Mutating a minibinder against Streptomyces virginiae profilin

The binder covers a largely nonpolar patch of Streptomyces virginiae profilin, where the target's C-terminal helix lies alongside several strands and their neighbouring loops. Everything said here about structure and binding is a computational prediction, and none of it comes from an assay.

Target sequence: MDRAAAELRRALAASSCVAQAEILRTDGTARCSTGRFLTTVQEGRRLVRVFDEPADALAHGILVGGRTYAVAEANGHVVHGSHADTGVVAVKCPPFVIVGLYTEGQRPADVVLALDRLAALITSHLQPPGGE

Starting binder, 71 residues: PSPEERERRLRALLRAVRAGDPEESERLFREMVRASGSPFAAEFLESFLEALREGDIEKMILIAAMYFVSN

The predicted pose of the binder on its target:
Amino acid sequence: MDRAAAELRRALAASSCVAQAEILRTDGTARCSTGRFLTTVQEGRRLVRVFDEPADALAHGILVGGRTYAVAEANGHVVHGSHADTGVVAVKCPPFVIVGLYTEGQRPADVVLALDRLAALITSHLQPPGGE
Amino acid sequence: PSPEERERRLRALLRAVRAGDPEESERLFREMVRASGSPFAAEFLESFLEALREGDIEKMILIAAMYFVSN
């Protein structure tokens, strides 16, 4: 079975639910973004570190684009911060961290799903031949 | 465009990107962007064209994938 095609079909079925996305390297620098970068280098470094220290993020929130988002969920794989009707979700996808911003009217669960699908697309299309 | 059509366009684009065919890659990405009508189209196109000029295959793939899940 063509796994890459199946993953693409699942990604295409997802509604557009992410206002802006950015892919960070593990050192916190941005590899690319859908437009203007979401994070400064310092913000990116701190955000990547959340996956190692989720309790700190739960206690103090996360800073993205100069705004502090209150964190209701953070663990070794996902962090979700919100500010009013907007928010930020980050998903660990070694060697990257995928960051997505959502705005009013978008559901956090849909953002997590979209970022998981992005992770699958990245894995399928950037792995060496034979990696799947 | 149907989910199947969107998938076909992405696959064709990624094939052209991996083949190192910059003219076909640009054509296919522009077609994909036009078909979706995204409000973010200009930003994605500029980023993709920059990566294409740099020959950065990984960045081109990442930008294409981000466009797909965002639109």

On the target, the helix presents A114, L115, R117, L118, L121, I122 and H125, followed by L126. The strands contribute A19, A21, I23, R31, C32, S33 and F96, with V18 and T34 in loops. The binder meets this surface with helices 1, 3 and 4. Each candidate is made from the best design so far, the parent sequence. Mutations are always in the binder, and the residues they touch are the target's.

The first candidate combines R18Q in helix 1 with S70F at the end of helix 4. R18 lies against target H125 and hydrogen-bonds to its backbone, while S70 uses its own backbone to bond to target S16. The pair is predicted to be strongly stabilizing for binding and becomes the parent sequence. Q18 keeps the hydrogen bond, F70 settles among target V18, A21, T34, L115 and L118, and binder V69 gains target A114. Burying a ring in that nonpolar pocket is the likely benefit, though the mutations are not tested separately.

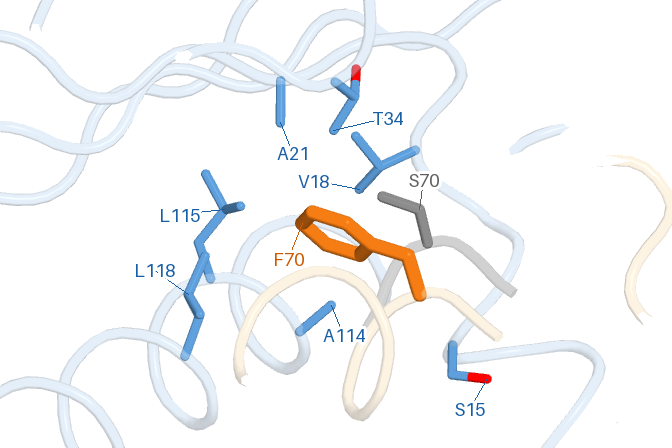
S70F, with the old side chain gray, the new one orange, and target residues including V18, A21, L115 and L118 blue. Throughout, dashed lines are the polar contacts of just the one model drawn; a bond that most other predictions lack is treated as absent in the text.

Next come E58Y and I61Y in helix 4. E58 forms a salt bridge with target R31 and touches F96 and L126, and I61 also rests on L126. The mutations compromise predicted affinity. Both tyrosines reach L126, but the salt bridge is gone, the binder shifts, and its helix 1 loses packing against target L121 and H125. The missing charge or the added bulk could be responsible.

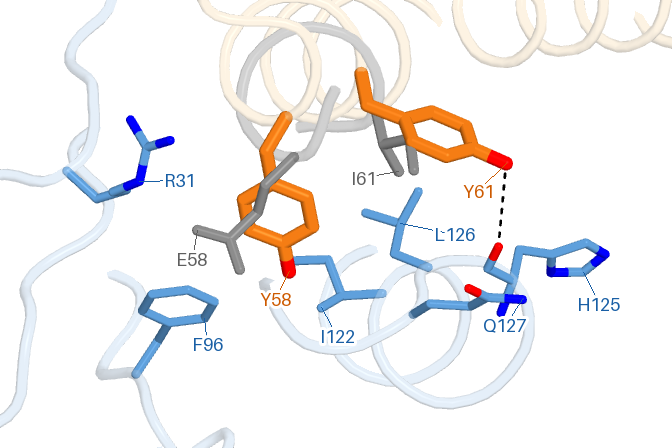
E58Y and I61Y near target R31, F96 and L126.

P3V, I61L and F70M follow. P3 has no lasting contact, I61 touches target L126, and F70 occupies the pocket. Computed binding strength is far lower than for the parent sequence. V3 stays free and L61 keeps L126, but the pose moves and M70 holds only target V18 and A21. A flexible methionine probably substitutes poorly for the ring.

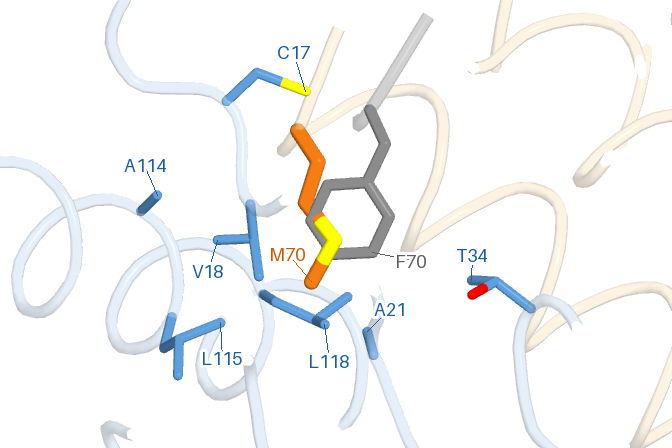
F70M among target V18, A21, L115 and L118.

Another candidate pairs P1V, at the free N-terminus, with E43K in helix 3, where the glutamate grazes target T34 and G35. These probably leave the binder holding the target less tightly in the model. K43 still brushes T34, binder V69 gains target R117, and binder M66 loses target S33. Such small changes offer no clear explanation.

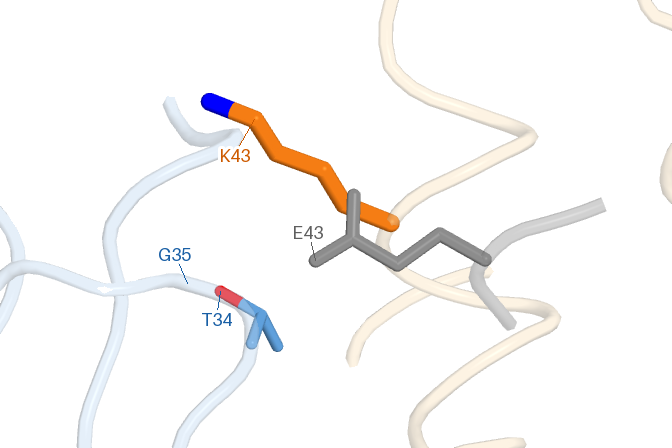
E43K beside target T34 and G35.

D56A, L62V and M66H alter helix 4 and the loop before it. D56 forms a salt bridge with target R31, L62 sits among I23, C32, F96, I122 and L126, and M66 touches I23, S33 and L118. Against the parent sequence, this candidate ranks far lower for predicted binding, and the model cannot place it reliably. Removing a charge pair, shortening a buried side chain and burying a polar ring could each contribute.

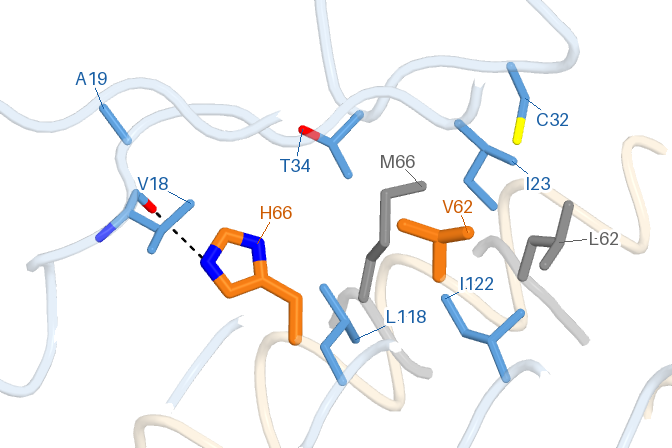
L62V and M66H with target I23, C32, L118 and I122.

R11E reverses a helix 1 charge that has no stable partner, and A65L enlarges a helix 4 residue touching target L121. Predicted binding is judged better, and both mutations are carried forward. E11 only skims target H125, whereas L65 spans L121, I122 and H125. The leucine plausibly fills space that alanine leaves open. Binder V69 also gains target R117, although binder R6 now sits near that like charge and binder L10 loses target L121.

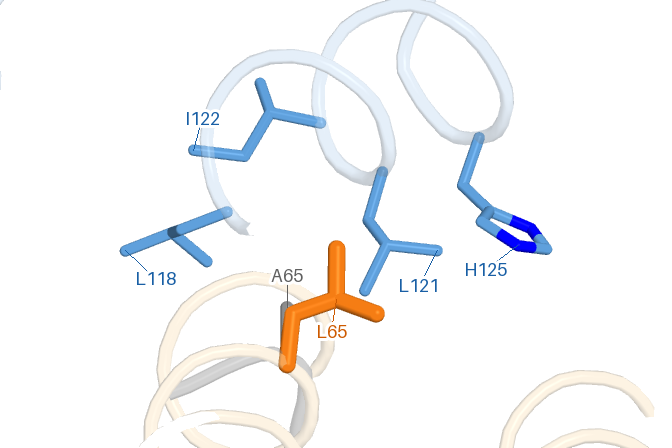
A65L against target L121, I122 and H125.

In helix 4, K59A shortens a lysine lying on target C32, and M66I replaces a methionine touching I23, T34 and L118. The combination is predicted to be strongly destabilizing for binding. A59 leaves C32 and just brushes R31, while I66 keeps I23 and L118 but loses T34. Thinner packing on the strand side is a reasonable guess at the cause.

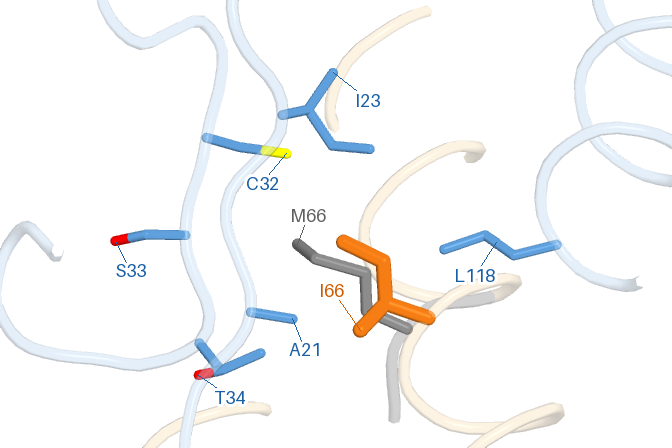
M66I near target I23, T34 and L118.

M66I appears again, now with F70S, which removes the ring from target V18, A21, A114, L115 and L118. The pair reduces modelled affinity. This time I66 keeps all the methionine's partners and adds A21, while S70 offers only a backbone hydrogen bond to target C17. The vacated pocket is the more obvious suspect.

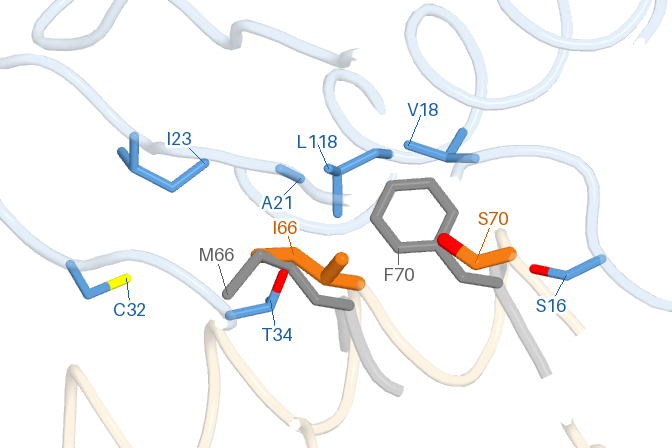
M66I and F70S with target V18, A21, I23 and L118.

S47V, at a helix 3 position that grazes target S33, is then combined with K59A and F70S, which replace the residues on C32 and in the pocket. Predicted binding strength seems lower than for the parent sequence. V47 reaches target T34, A59 again leaves C32, and S70 makes backbone bonds to S16 and C17. Those bonds apparently do not repay the lost packing. The contacts do not explain why K59A with M66I fares worse than either does in these combinations with F70S.

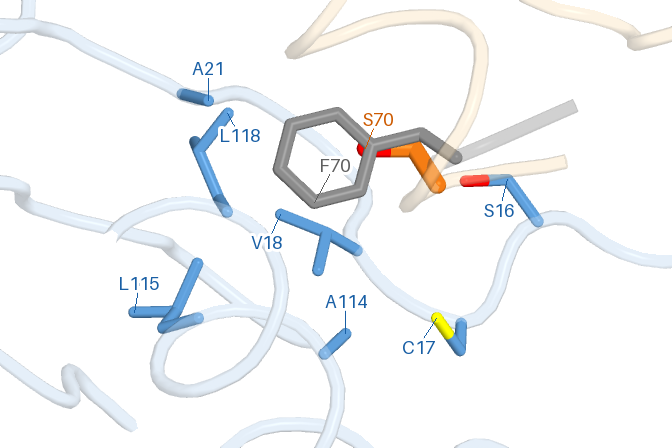
F70S with target S16, C17, V18 and L118.

F44T and L65V shrink two side chains, the helix 3 ring on target T34 and the leucine across L121, I122 and H125. The model suggests that they leave the binder less tightly bound. T44 has no persistent partner, and V65 touches L118 and L121 but falls short of I122 and H125. Both positions may need the longer reach.

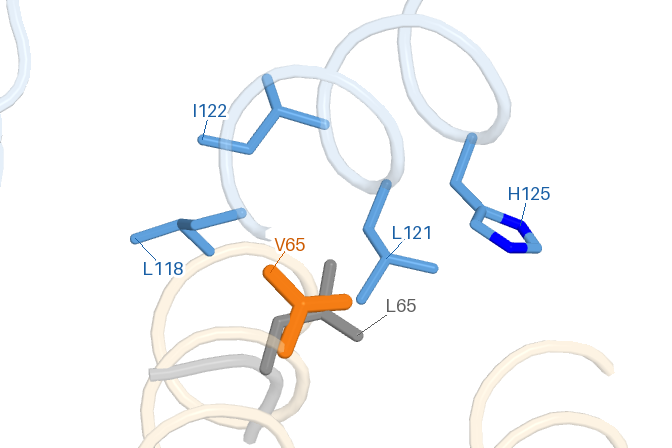
L65V beside target L118, L121, I122 and H125.

D56A, L62E and L65E remove the aspartate paired with target R31 and put acids in place of the leucines flanking target I122. This candidate ranks far below the parent sequence for predicted binding, with no trustworthy placement on the target. Carboxylates are costly to strip of water, so this nonpolar surface probably suits them badly, though the lost salt bridge may also matter.

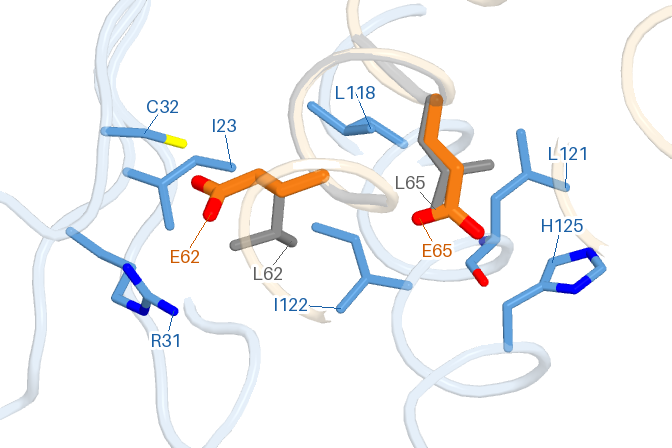
L62E and L65E laid onto the parent's pose, near target I23, L121 and I122.

E11Q and S47D change residues that skim target H125 and S33, and L62M changes the leucine enclosed by I23, C32, F96, I122 and L126. Computed binding is judged about equivalent, so the parent sequence stays. Q11 remains peripheral, D47 hydrogen-bonds to the backbone of target G35, and M62 trades I122 for R31. Methionine seems to preserve enough nonpolar bulk here, unless the other changes mask a cost.

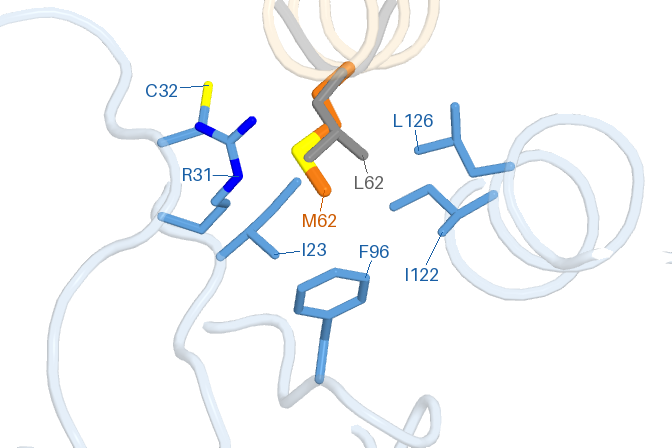
L62M among target I23, R31, C32, F96 and I122.

E43R replaces the glutamate grazing target T34, and F70Y adds a hydroxyl to the ring in the pocket. The result is predicted to destabilize binding greatly. R43 makes only glancing contacts, and Y70 keeps target V18, A21, L115 and L118 but loses A114. The hydroxyl may be hard to bury there. However, both candidates with a positive charge at binder position 43 do poorly, so tyrosine cannot take all the blame.

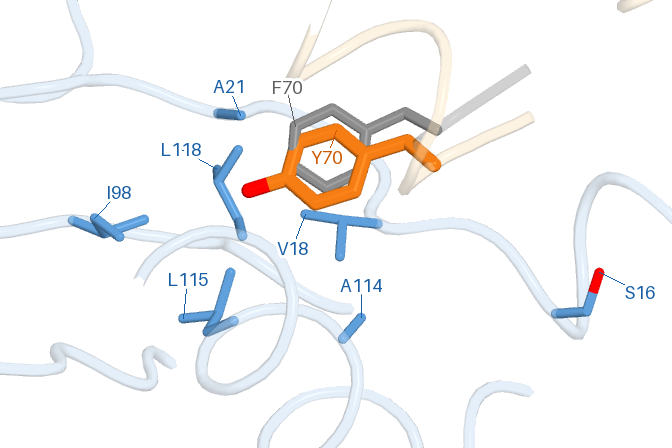
F70Y with target V18, A21, A114, L115 and L118.

L14I, F44Y and S47V alter a helix 1 residue on target H125 and the helix 3 residues resting on T34 and grazing S33. Together they boost predicted affinity, and this candidate becomes the parent sequence. Each new side chain keeps its predecessor's partner, so the contacts neither explain the gain nor single out a mutation.

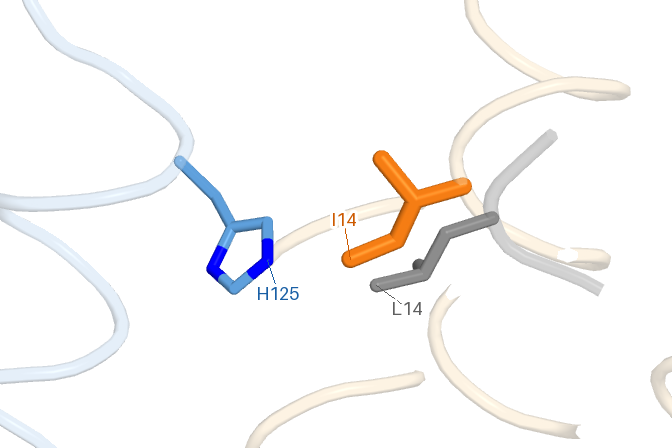
L14I beside target H125.

F68Q and V69W sit side by side in helix 4, where F68 touches target L121 and V69 touches A114, R117 and L118. Modelled binding strength appears far lower than for the parent sequence. Q68 loses its hold, while W69 spreads to target L12, S15 and L121 and forms hydrogen bonds with S15 and A114. Binder M66 meanwhile loses target L118. The tryptophan may disturb neighbouring packing despite its extra contacts, or the loss of F68 may dominate.

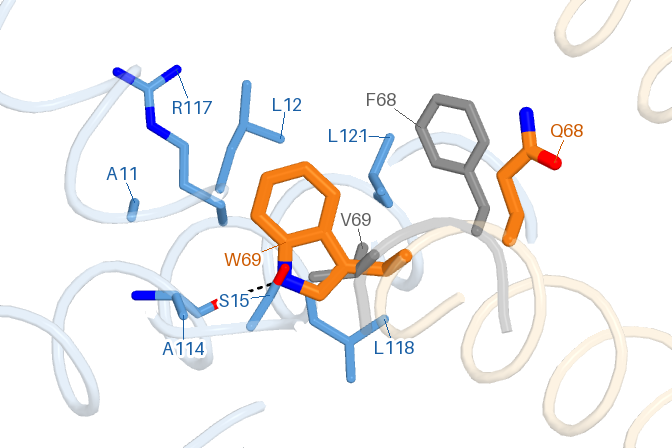
V69W and F68Q near target L12, S15, A114, R117 and L121.

D56E lengthens the acid paired with target R31, and M66R puts a charge where methionine meets I23, T34 and L118. The binder is expected to hold the target far less tightly, and no dependable complex emerges. Since D56E conserves its charge, arginine in a nonpolar site is the likelier problem, in keeping with the earlier histidine candidate.

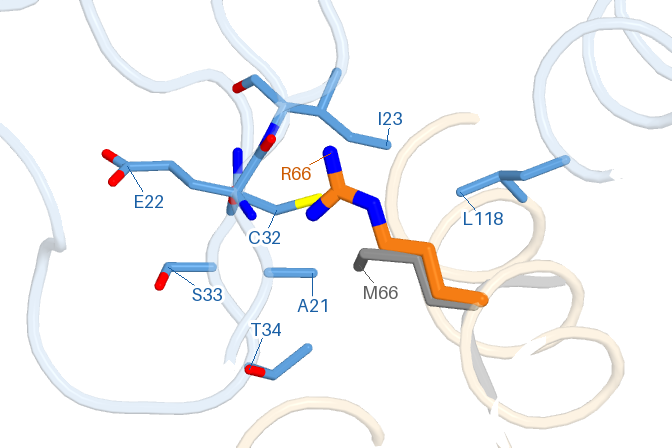
M66R laid onto the parent's pose, near target I23, T34 and L118.

I14G removes the side chain on target H125, and E58Q neutralizes the glutamate that pairs with R31 and touches L126. The candidate ranks lower than the parent sequence for predicted binding. G14 loses the contact, and Q58 keeps L126 but meets R31 with a neutral hydrogen bond. The weaker pairing may matter, as may glycine's tendency to loosen a helix.

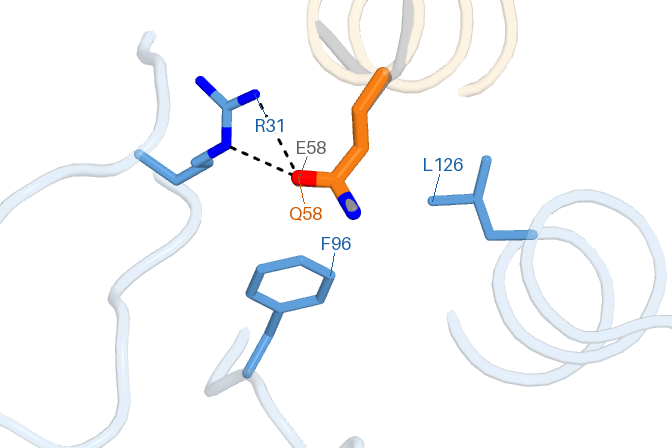
E58Q with target R31, F96 and L126.

K59Q and F68W replace the helix 4 residues on target C32 and L121. Binding is judged worse in the prediction. Both keep their partners, with Q59 adding a hydrogen bond to target R31 and W68 reaching R117, so the contacts give no evident reason for the decline.

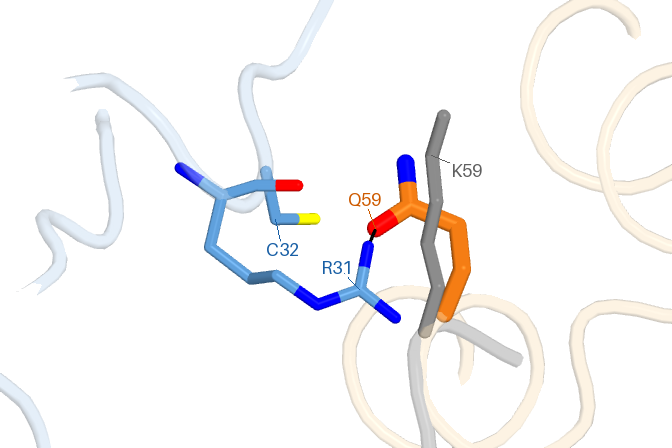
K59Q beside target R31 and C32.

The best design overall carries R11E, L14I, R18Q, F44Y, S47V, A65L and S70F. It is predicted to bind far better than the starting binder, with a confidently modelled interface.

Final sequence: PSPEERERRLEALIRAVQAGDPEESERLFREMVRASGSPFAAEYLEVFLEALREGDIEKMILIALMYFVFN

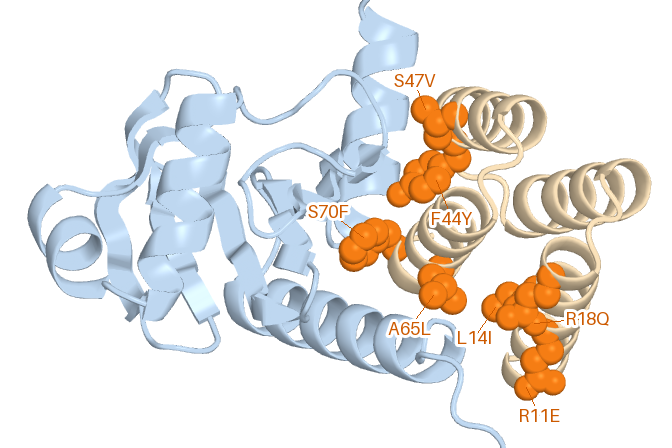
The final complex, with the target pale blue, the binder pale orange, and side chains that differ from the start as orange spheres.

For this target, the predictions favor a closely fitted nonpolar face on binder helix 4, bearing in mind that every candidate changes several residues at once. That means phenylalanine at 70 for the pocket around target V18, A21 and L118, methionine at 66 over target I23, leucine at 65 on target L121 and I122, and leucine or perhaps methionine at 62 near target F96. Binder I61, F68 and V69 complete the face. At the edges, they favor acids at binder 56 and 58 for target R31, lysine at 59 along target C32, an aromatic ring at 44 on target T34, and an aliphatic side chain at 14 on target H125.

The predictions argue against charge at binder 62, 65 or 66, against trimming the nonpolar side chains or replacing F70, and more tentatively against a positive charge at 43. They also discourage larger rings at binder 61, 68 and 69, and added contacts alone are no sign of stronger predicted binding.